Scientist: The binder covers a patch of strands and loops on a YdhG-like domain-containing protein from Portibacter, a surface of tyrosines and small polar residues bordered by lysines.

The target is: MAMKKYNSVEDYFADQTGIHLEILNKIKDLILEEAPRAKSAISYGMPSYTLGKVIAGMYSYKNHVSFYPFEGTLVEKYQDQLEGYKCLKGTIQLDIKKEFPEEIIRQIVKDKLKMINA

The starting 94-residue minibinder is: QKALSAKEVIAFLKEVLKLHEKVAESLDKEGEVDFEIVDKIEKIFEKLYRNVRSAKLSKKKKKFLRFQLKKFLNGDSKFDAEEIKKILKAIEKQ

Predicted starting complex, target first:
Amino acid sequence: MAMKKYNSVEDYFADQTGIHLEILNKIKDLILEEAPRAKSAISYGMPSYTLGKVIAGMYSYKNHVSFYPFEGTLVEKYQDQLEGYKCLKGTIQLDIKKEFPEEIIRQIVKDKLKMINA
Amino acid sequence: QKALSAKEVIAFLKEVLKLHEKVAESLDKEGEVDFEIVDKIEKIFEKLYRNVRSAKLSKKKKKFLRFQLKKFLNGDSKFDAEEIKKILKAIEKQ
Repeated sequence: MAMKKYNSVEDYFADQTGIHLEILNKIKDLILEEAPRAKSAISYGMPSYTLGKVIAGMYSYKNHVSFYPFEGTLVEKYQDQLEGYKCLKGTIQLDIKKEFPEEIIRQIVKDKLKMINA
Repeated sequence: QKALSAKEVIAFLKEVLKLHEKVAESLDKEGEVDFEIVDKIEKIFEKLYRNVRSAKLSKKKKKFLRFQLKKFLNGDSKFDAEEIKKILKAIEKQ
């Protein structure tokens, strides 16, 4: 299965609806709150936000939205607080039927920004 | 210390295509992108970028490749197999 090509994050979000779009917007809002100067980009065919380096990417699937902090150690650090969500190396699968874990995702973004600025 | 030959550059780009196929396979089989494979792709592009100026390619090909790699590493480029195929075709030309 080949991913659909998008020219911008705005075009990607325009194709999304319902709870998937809601989750994507929550991730976007968290990133921009913590890094107001982050720029949107399509990285690996997926929407992402960058500040010199990729902060995080995201992608909507049928039953979840994946969050990609582009750093496997961050997923490992927080996985015990993410019980109920499937965590893979470099990936958190945000099940559309579960409440968005706002504070944990925000902390991952904060930690990633510290790594980028270190 | 040794400059990358044209054959070596082509081999790296072909490896990236194979890794892209594995990303598609993980999506089909596991319903998710395997980010270890994405990391491998990034490392290959970083190595190419570090070595492109000294590579044994024409000046035109080196300039083109460096531009594409910089866009990719900065997150400014769409990343899919078709873009890699276009880059590979341009490097293999004549």

Where do they meet?

Colleague: All structures and binding effects here are computed, not measured. Binder E32 hydrogen-bonds to the target's Y61, H64, S66, Y68 and Q93, and binder F35 rests against target Y68 and F70. The binder's second helix also reaches target Y44 and K89.

Scientist: Each variant mutates the parent, the best binder so far. What about E42→V + K78→R? E42 hydrogen-bonds to target Y44, and K78 grazes target I42.

Colleague: Predicted binding is weaker, and no reliable pose emerges. Valine cannot keep that hydrogen bond, but either mutation could be responsible.

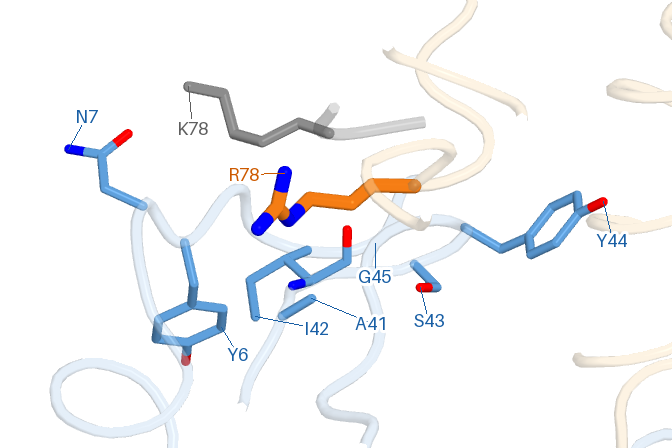
K78→R laid onto the parent's pose near target I42, S43 and Y44, with the old side chain gray, the new one orange and target residues blue. Each close-up shows one of several predicted models, with close polar atoms joined by dashes; the discussion ignores those that don't recur across predictions.

Scientist: And E36→A + K78→F? E36 forms a salt bridge with target K89, while K78 skims target I42.

Colleague: Predicted affinity decreases, with the binder's placement uncertain. Alanine has no charge to offer the target lysine, which may contribute.

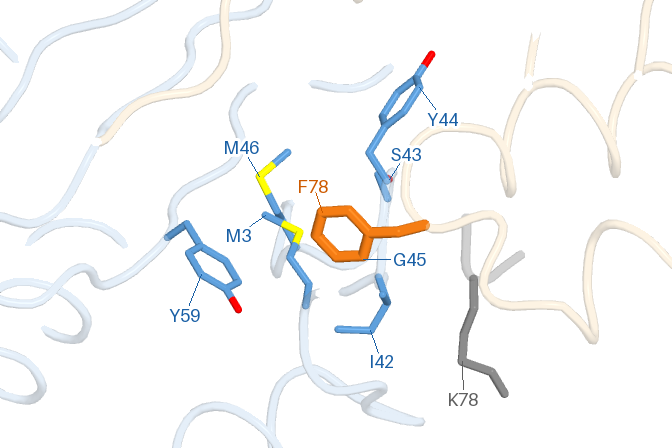
K78→F laid onto the parent's pose near target I42, Y44 and M46.

Scientist: What of G31→E + E36→D? G31 lies in a loop, brushing target Y61 and H64, and E36 pairs with target K89.

Colleague: Predicted binding is much stronger, so this becomes the parent. D36 keeps the salt bridge, E31 only grazes target Y61, and binder L27 gains packing on target M46. A shorter acid and a less flexible loop may seat the binder better, though their effects cannot be separated.

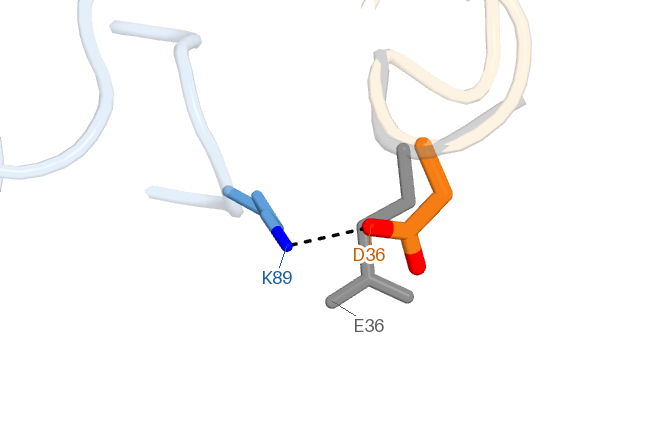
E36→D beside target K89.

Scientist: Take F35→D + G75→A. F35 now lies against target M46, Y68, F70 and G90; G75 just reaches target A41, T50 and G52.

Colleague: Predicted affinity falls sharply. D35 hydrogen-bonds to the target's G90 backbone but leaves the methionine and rings, while A75 meets target T50 and K53. A small charged group probably suits that hydrophobic patch poorly.

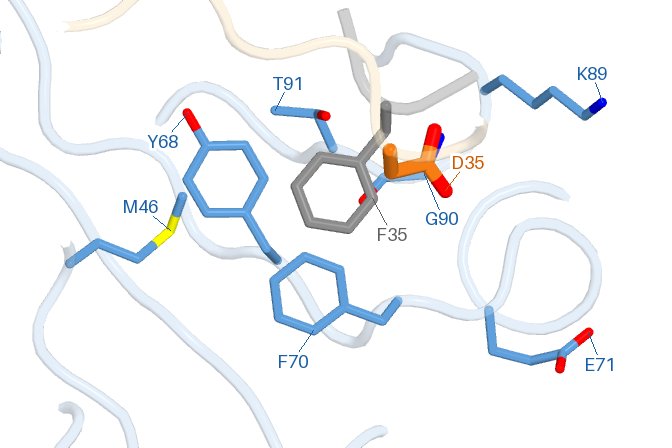
F35→D among target M46, Y68, F70 and G90.

Scientist: How does E30→R + E32→K fare? E30 brushes target Y61, and E32 holds the hydrogen-bond network.

Colleague: Predicted binding is far weaker, without a dependable pose. Lysine cannot accept hydrogen bonds as a carboxylate does, so disruption of the network is a likely cause.

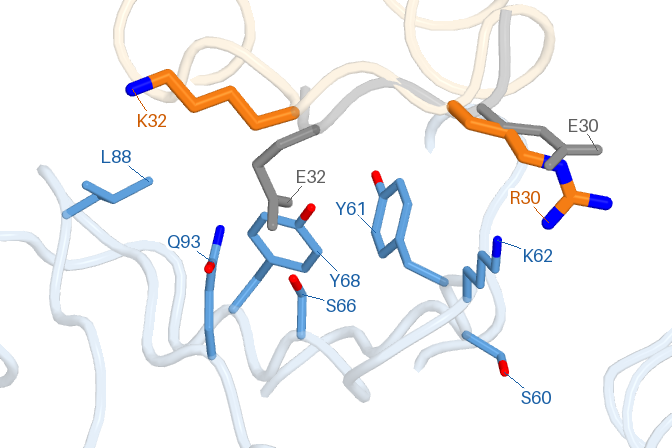
E32→K and E30→R near target Y61, S66, Y68 and Q93.

Scientist: Consider V38→E + K78→E. V38 contacts target Y44 and F70, and K78 here leans on target S43 and Y44.

Colleague: Predicted affinity decreases. The pose shifts: E38 hydrogen-bonds to target Y44, E78 only skims target T50, and binder F35 loses target M46, Y68 and F70. That lost packing may outweigh the new bonds.

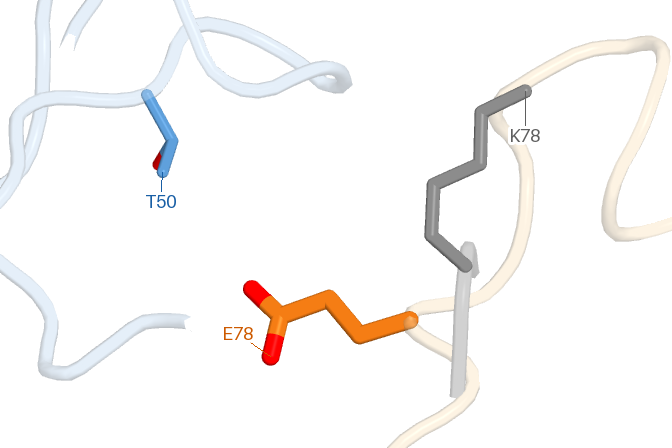
K78→E near target T50, with the parent laid onto the variant's pose.

Scientist: What happens with D28→Y + E32→H? D28 lightly touches target A2 and M3; E32 bonds to target Y61, H64, S66, Y68 and Q93.

Colleague: There is a large decrease in predicted affinity. Y28 packs against target M3 and Y59 and bonds to the G45 backbone, but H32 merely brushes target Y61 and Y68. The added contacts apparently cannot replace the glutamate's network.

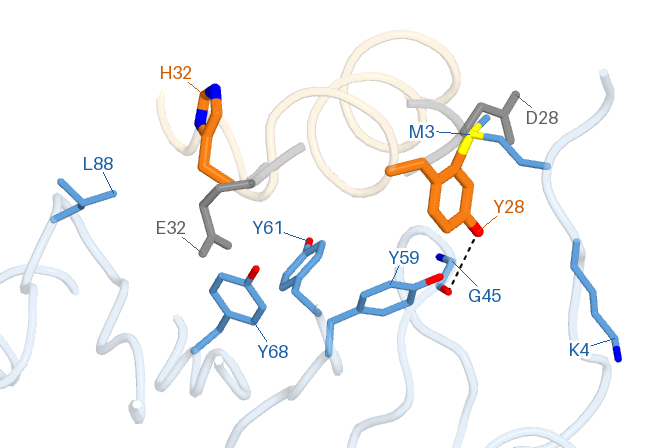
E32→H and D28→Y near target M3, Y59, Y61 and Y68.

Scientist: And L27→W + I41→L? L27 sits against target G45, M46 and Y59, and I41 against target Y44.

Colleague: Predicted binding is much weaker. Both keep their partners, and W27 adds target M3, yet binder F35 loses target M46 and Y68, and binder E42 loses its hydrogen bond. The bulky indole may displace nearby packing.

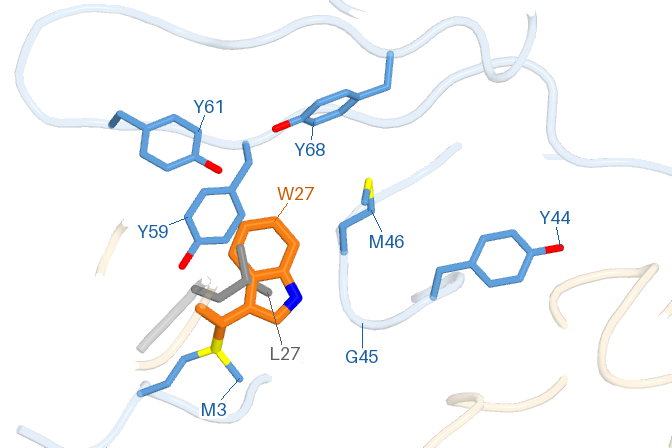
L27→W beside target M3, G45, M46 and Y59.

Scientist: What about E32→L + E42→Q? Both glutamates make hydrogen bonds, E32 in its network and E42 to target Y44.

Colleague: Predicted affinity drops steeply, and the pose is unresolved. Glutamine can still hydrogen-bond, whereas leucine's side chain cannot, so position 32 is the likelier cause.

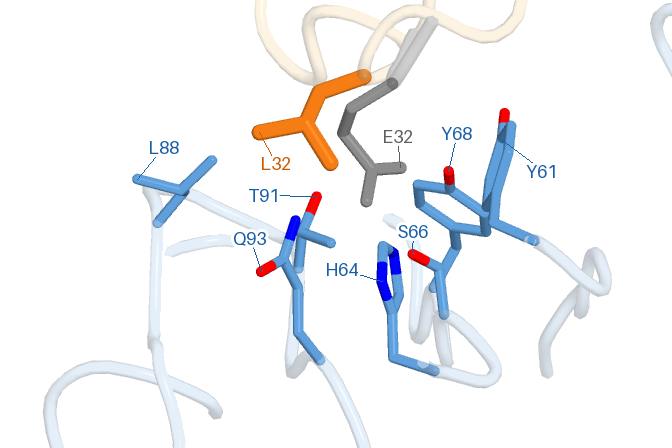
E32→L among target Y61, H64, S66, Y68 and Q93.

Scientist: Take V33→P + F79→N, both in loops. V33's backbone bonds to target Y61, and F79 grazes target Y44.

Colleague: Predicted affinity increases, making this the new parent. N79 forms backbone-to-backbone hydrogen bonds with target I42, Y44 and G45. P33 touches the target only lightly, but binder E32 gains packing on target L88 and Q93, while binder E42 loses its hydrogen bond. Asparagine may favor a loop shape that pairs with the target, and proline may stiffen its own loop; neither is tested alone.

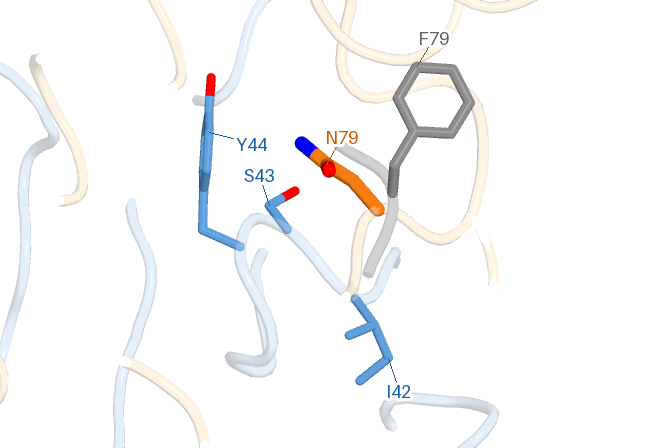
F79→N beside target I42, S43 and Y44.

Scientist: How about E42→P + D76→E? E42 now only brushes target Y44, and D76 has no lasting target contact.

Colleague: Predicted binding is far weaker. Those contacts stay as they are, but binder F35 loses target M46 and Y68, and binder N74 loses its backbone bond to target K53. Proline probably distorts the helix that carries F35.

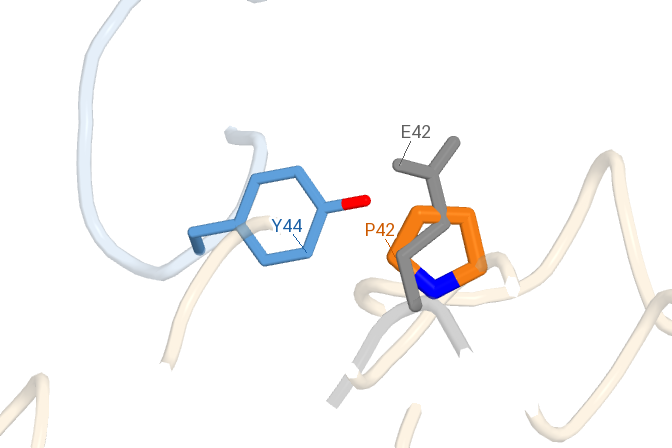
E42→P near target Y44.

Scientist: And L17→F + F35→H? L17 makes no steady contact with the target, while F35 meets target M46, Y68, F70, K89 and G90.

Colleague: Predicted affinity decreases. F17 still makes none, and H35 keeps target Y68, F70 and G90 but loses M46 and K89. A smaller, more polar ring probably fills the patch less well.

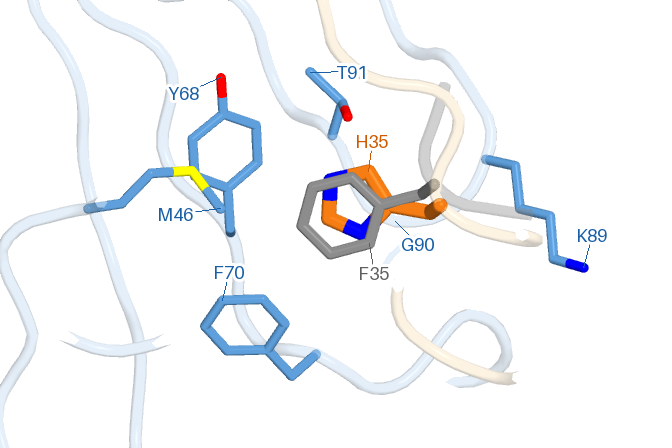
F35→H among target M46, Y68, F70 and K89.

Scientist: What of E42→K + N74→E? E42 skims target Y44; N74 rests on target G52 and pairs with the K53 backbone.

Colleague: Predicted binding is much weaker. K42 has no steady partner, and E74 keeps only target G52. Backbone bonds from binder G75 to target T50 and binder N79 to target G45 also disappear, suggesting that N74 helps shape this stretch.

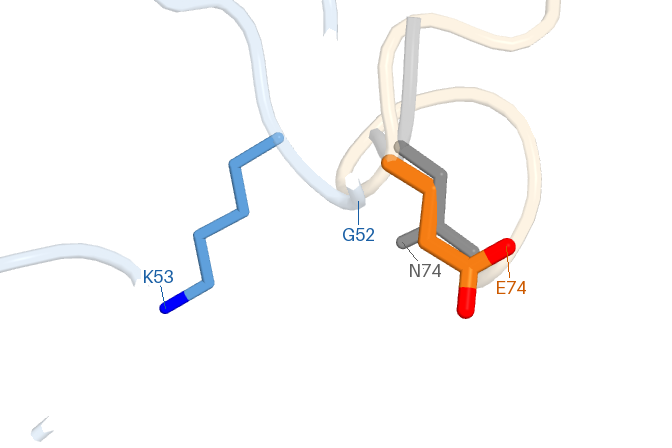
N74→E beside target G52 and K53.

Scientist: Consider V23→A + E82→K. V23 grazes target Y44, and E82 grazes target K5 and N7.

Colleague: A large drop in predicted affinity follows. A23 still grazes that tyrosine, K82 loses touch, and binder D36 and D39 lose packing and a salt bridge, respectively, with target K89. Repulsion from target K5 is possible, but the local contacts do little to explain so large a change.

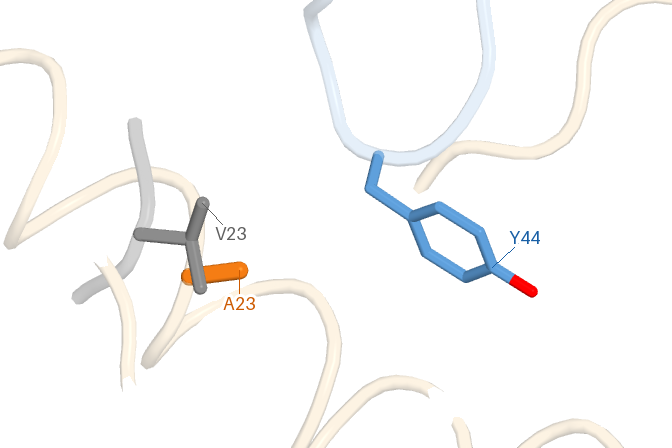
V23→A near target Y44.

Scientist: What happens with E42→F + N79→D? E42 brushes target Y44, and N79 pairs with the backbone of target I42, Y44 and G45.

Colleague: Predicted affinity decreases greatly. F42 packs against target Y44, and D79 contacts target S43 and bonds to the Y44 backbone, but the wider pairing is gone. Binder E32 also loses packing on target L88 and Q93. A charge at position 79 may unsettle the loop.

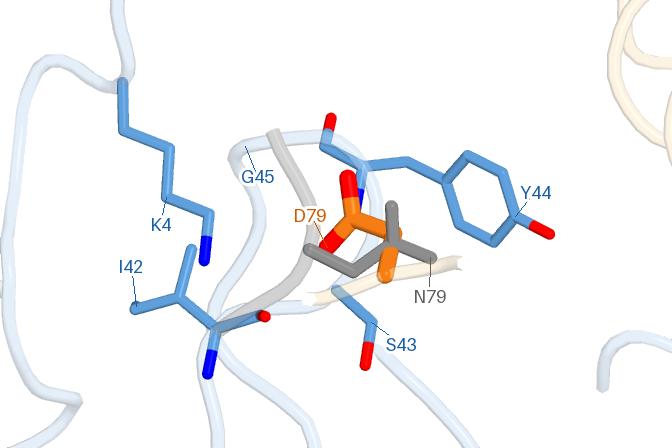
N79→D beside target I42, S43, Y44 and G45.

Scientist: And F45→L + K78→Y? Binder F45 just reaches target Y44, and K78 lies against target N7 and I42.

Colleague: Predicted binding is weaker. L45 loses contact, while Y78 keeps both partners and bonds to the target's N7 backbone. However, binder N74 and N79 lose backbone bonds to target K53, I42 and G45, perhaps because the ring shifts the loop.

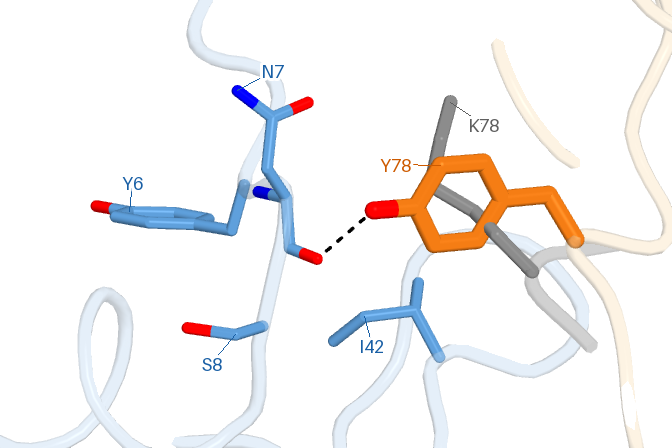
K78→Y beside target N7 and I42.

Scientist: Which design is best overall?

Colleague: The one carrying G31→E + V33→P + E36→D + F79→N. Its modelled interface is confident, and its predicted binding is much stronger than the starting design's.

Its sequence is: QKALSAKEVIAFLKEVLKLHEKVAESLDKEEEPDFDIVDKIEKIFEKLYRNVRSAKLSKKKKKFLRFQLKKFLNGDSKNDAEEIKKILKAIEKQ

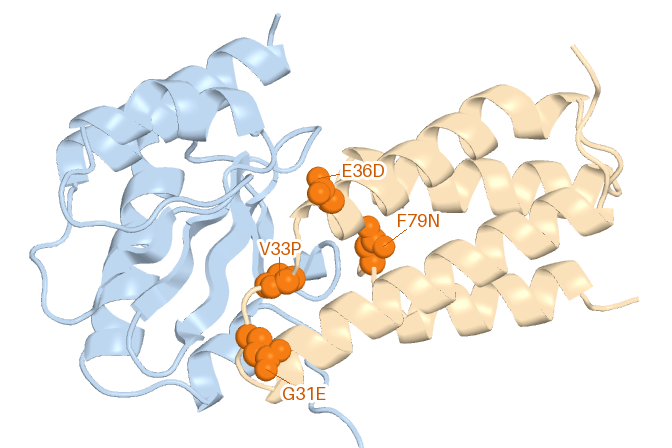
The final complex, with the target pale blue, the binder pale orange and side chains that differ from the start as orange spheres.

Scientist: What does this target want from a binder?

Colleague: The predictions favor glutamate at binder position 32 for target H64, S66, Y68 and Q93, phenylalanine at 35 for target M46, Y68 and F70, and aspartates at 36 and 39 for target K89. Moderately sized hydrophobic residues suit binder 27, against target M46 and Y59, and binder 38 and 41, against target Y44. Binder N74, G75, K78 and N79 form a stretch that meets the target largely through backbone bonds.

Since mutations come in pairs, individual roles remain inferences. Still, the predictions argue against replacing the binder's E32, putting polar residues at 35, enlarging 27, placing proline within the second helix, or gaining peripheral contacts at the expense of backbone pairing.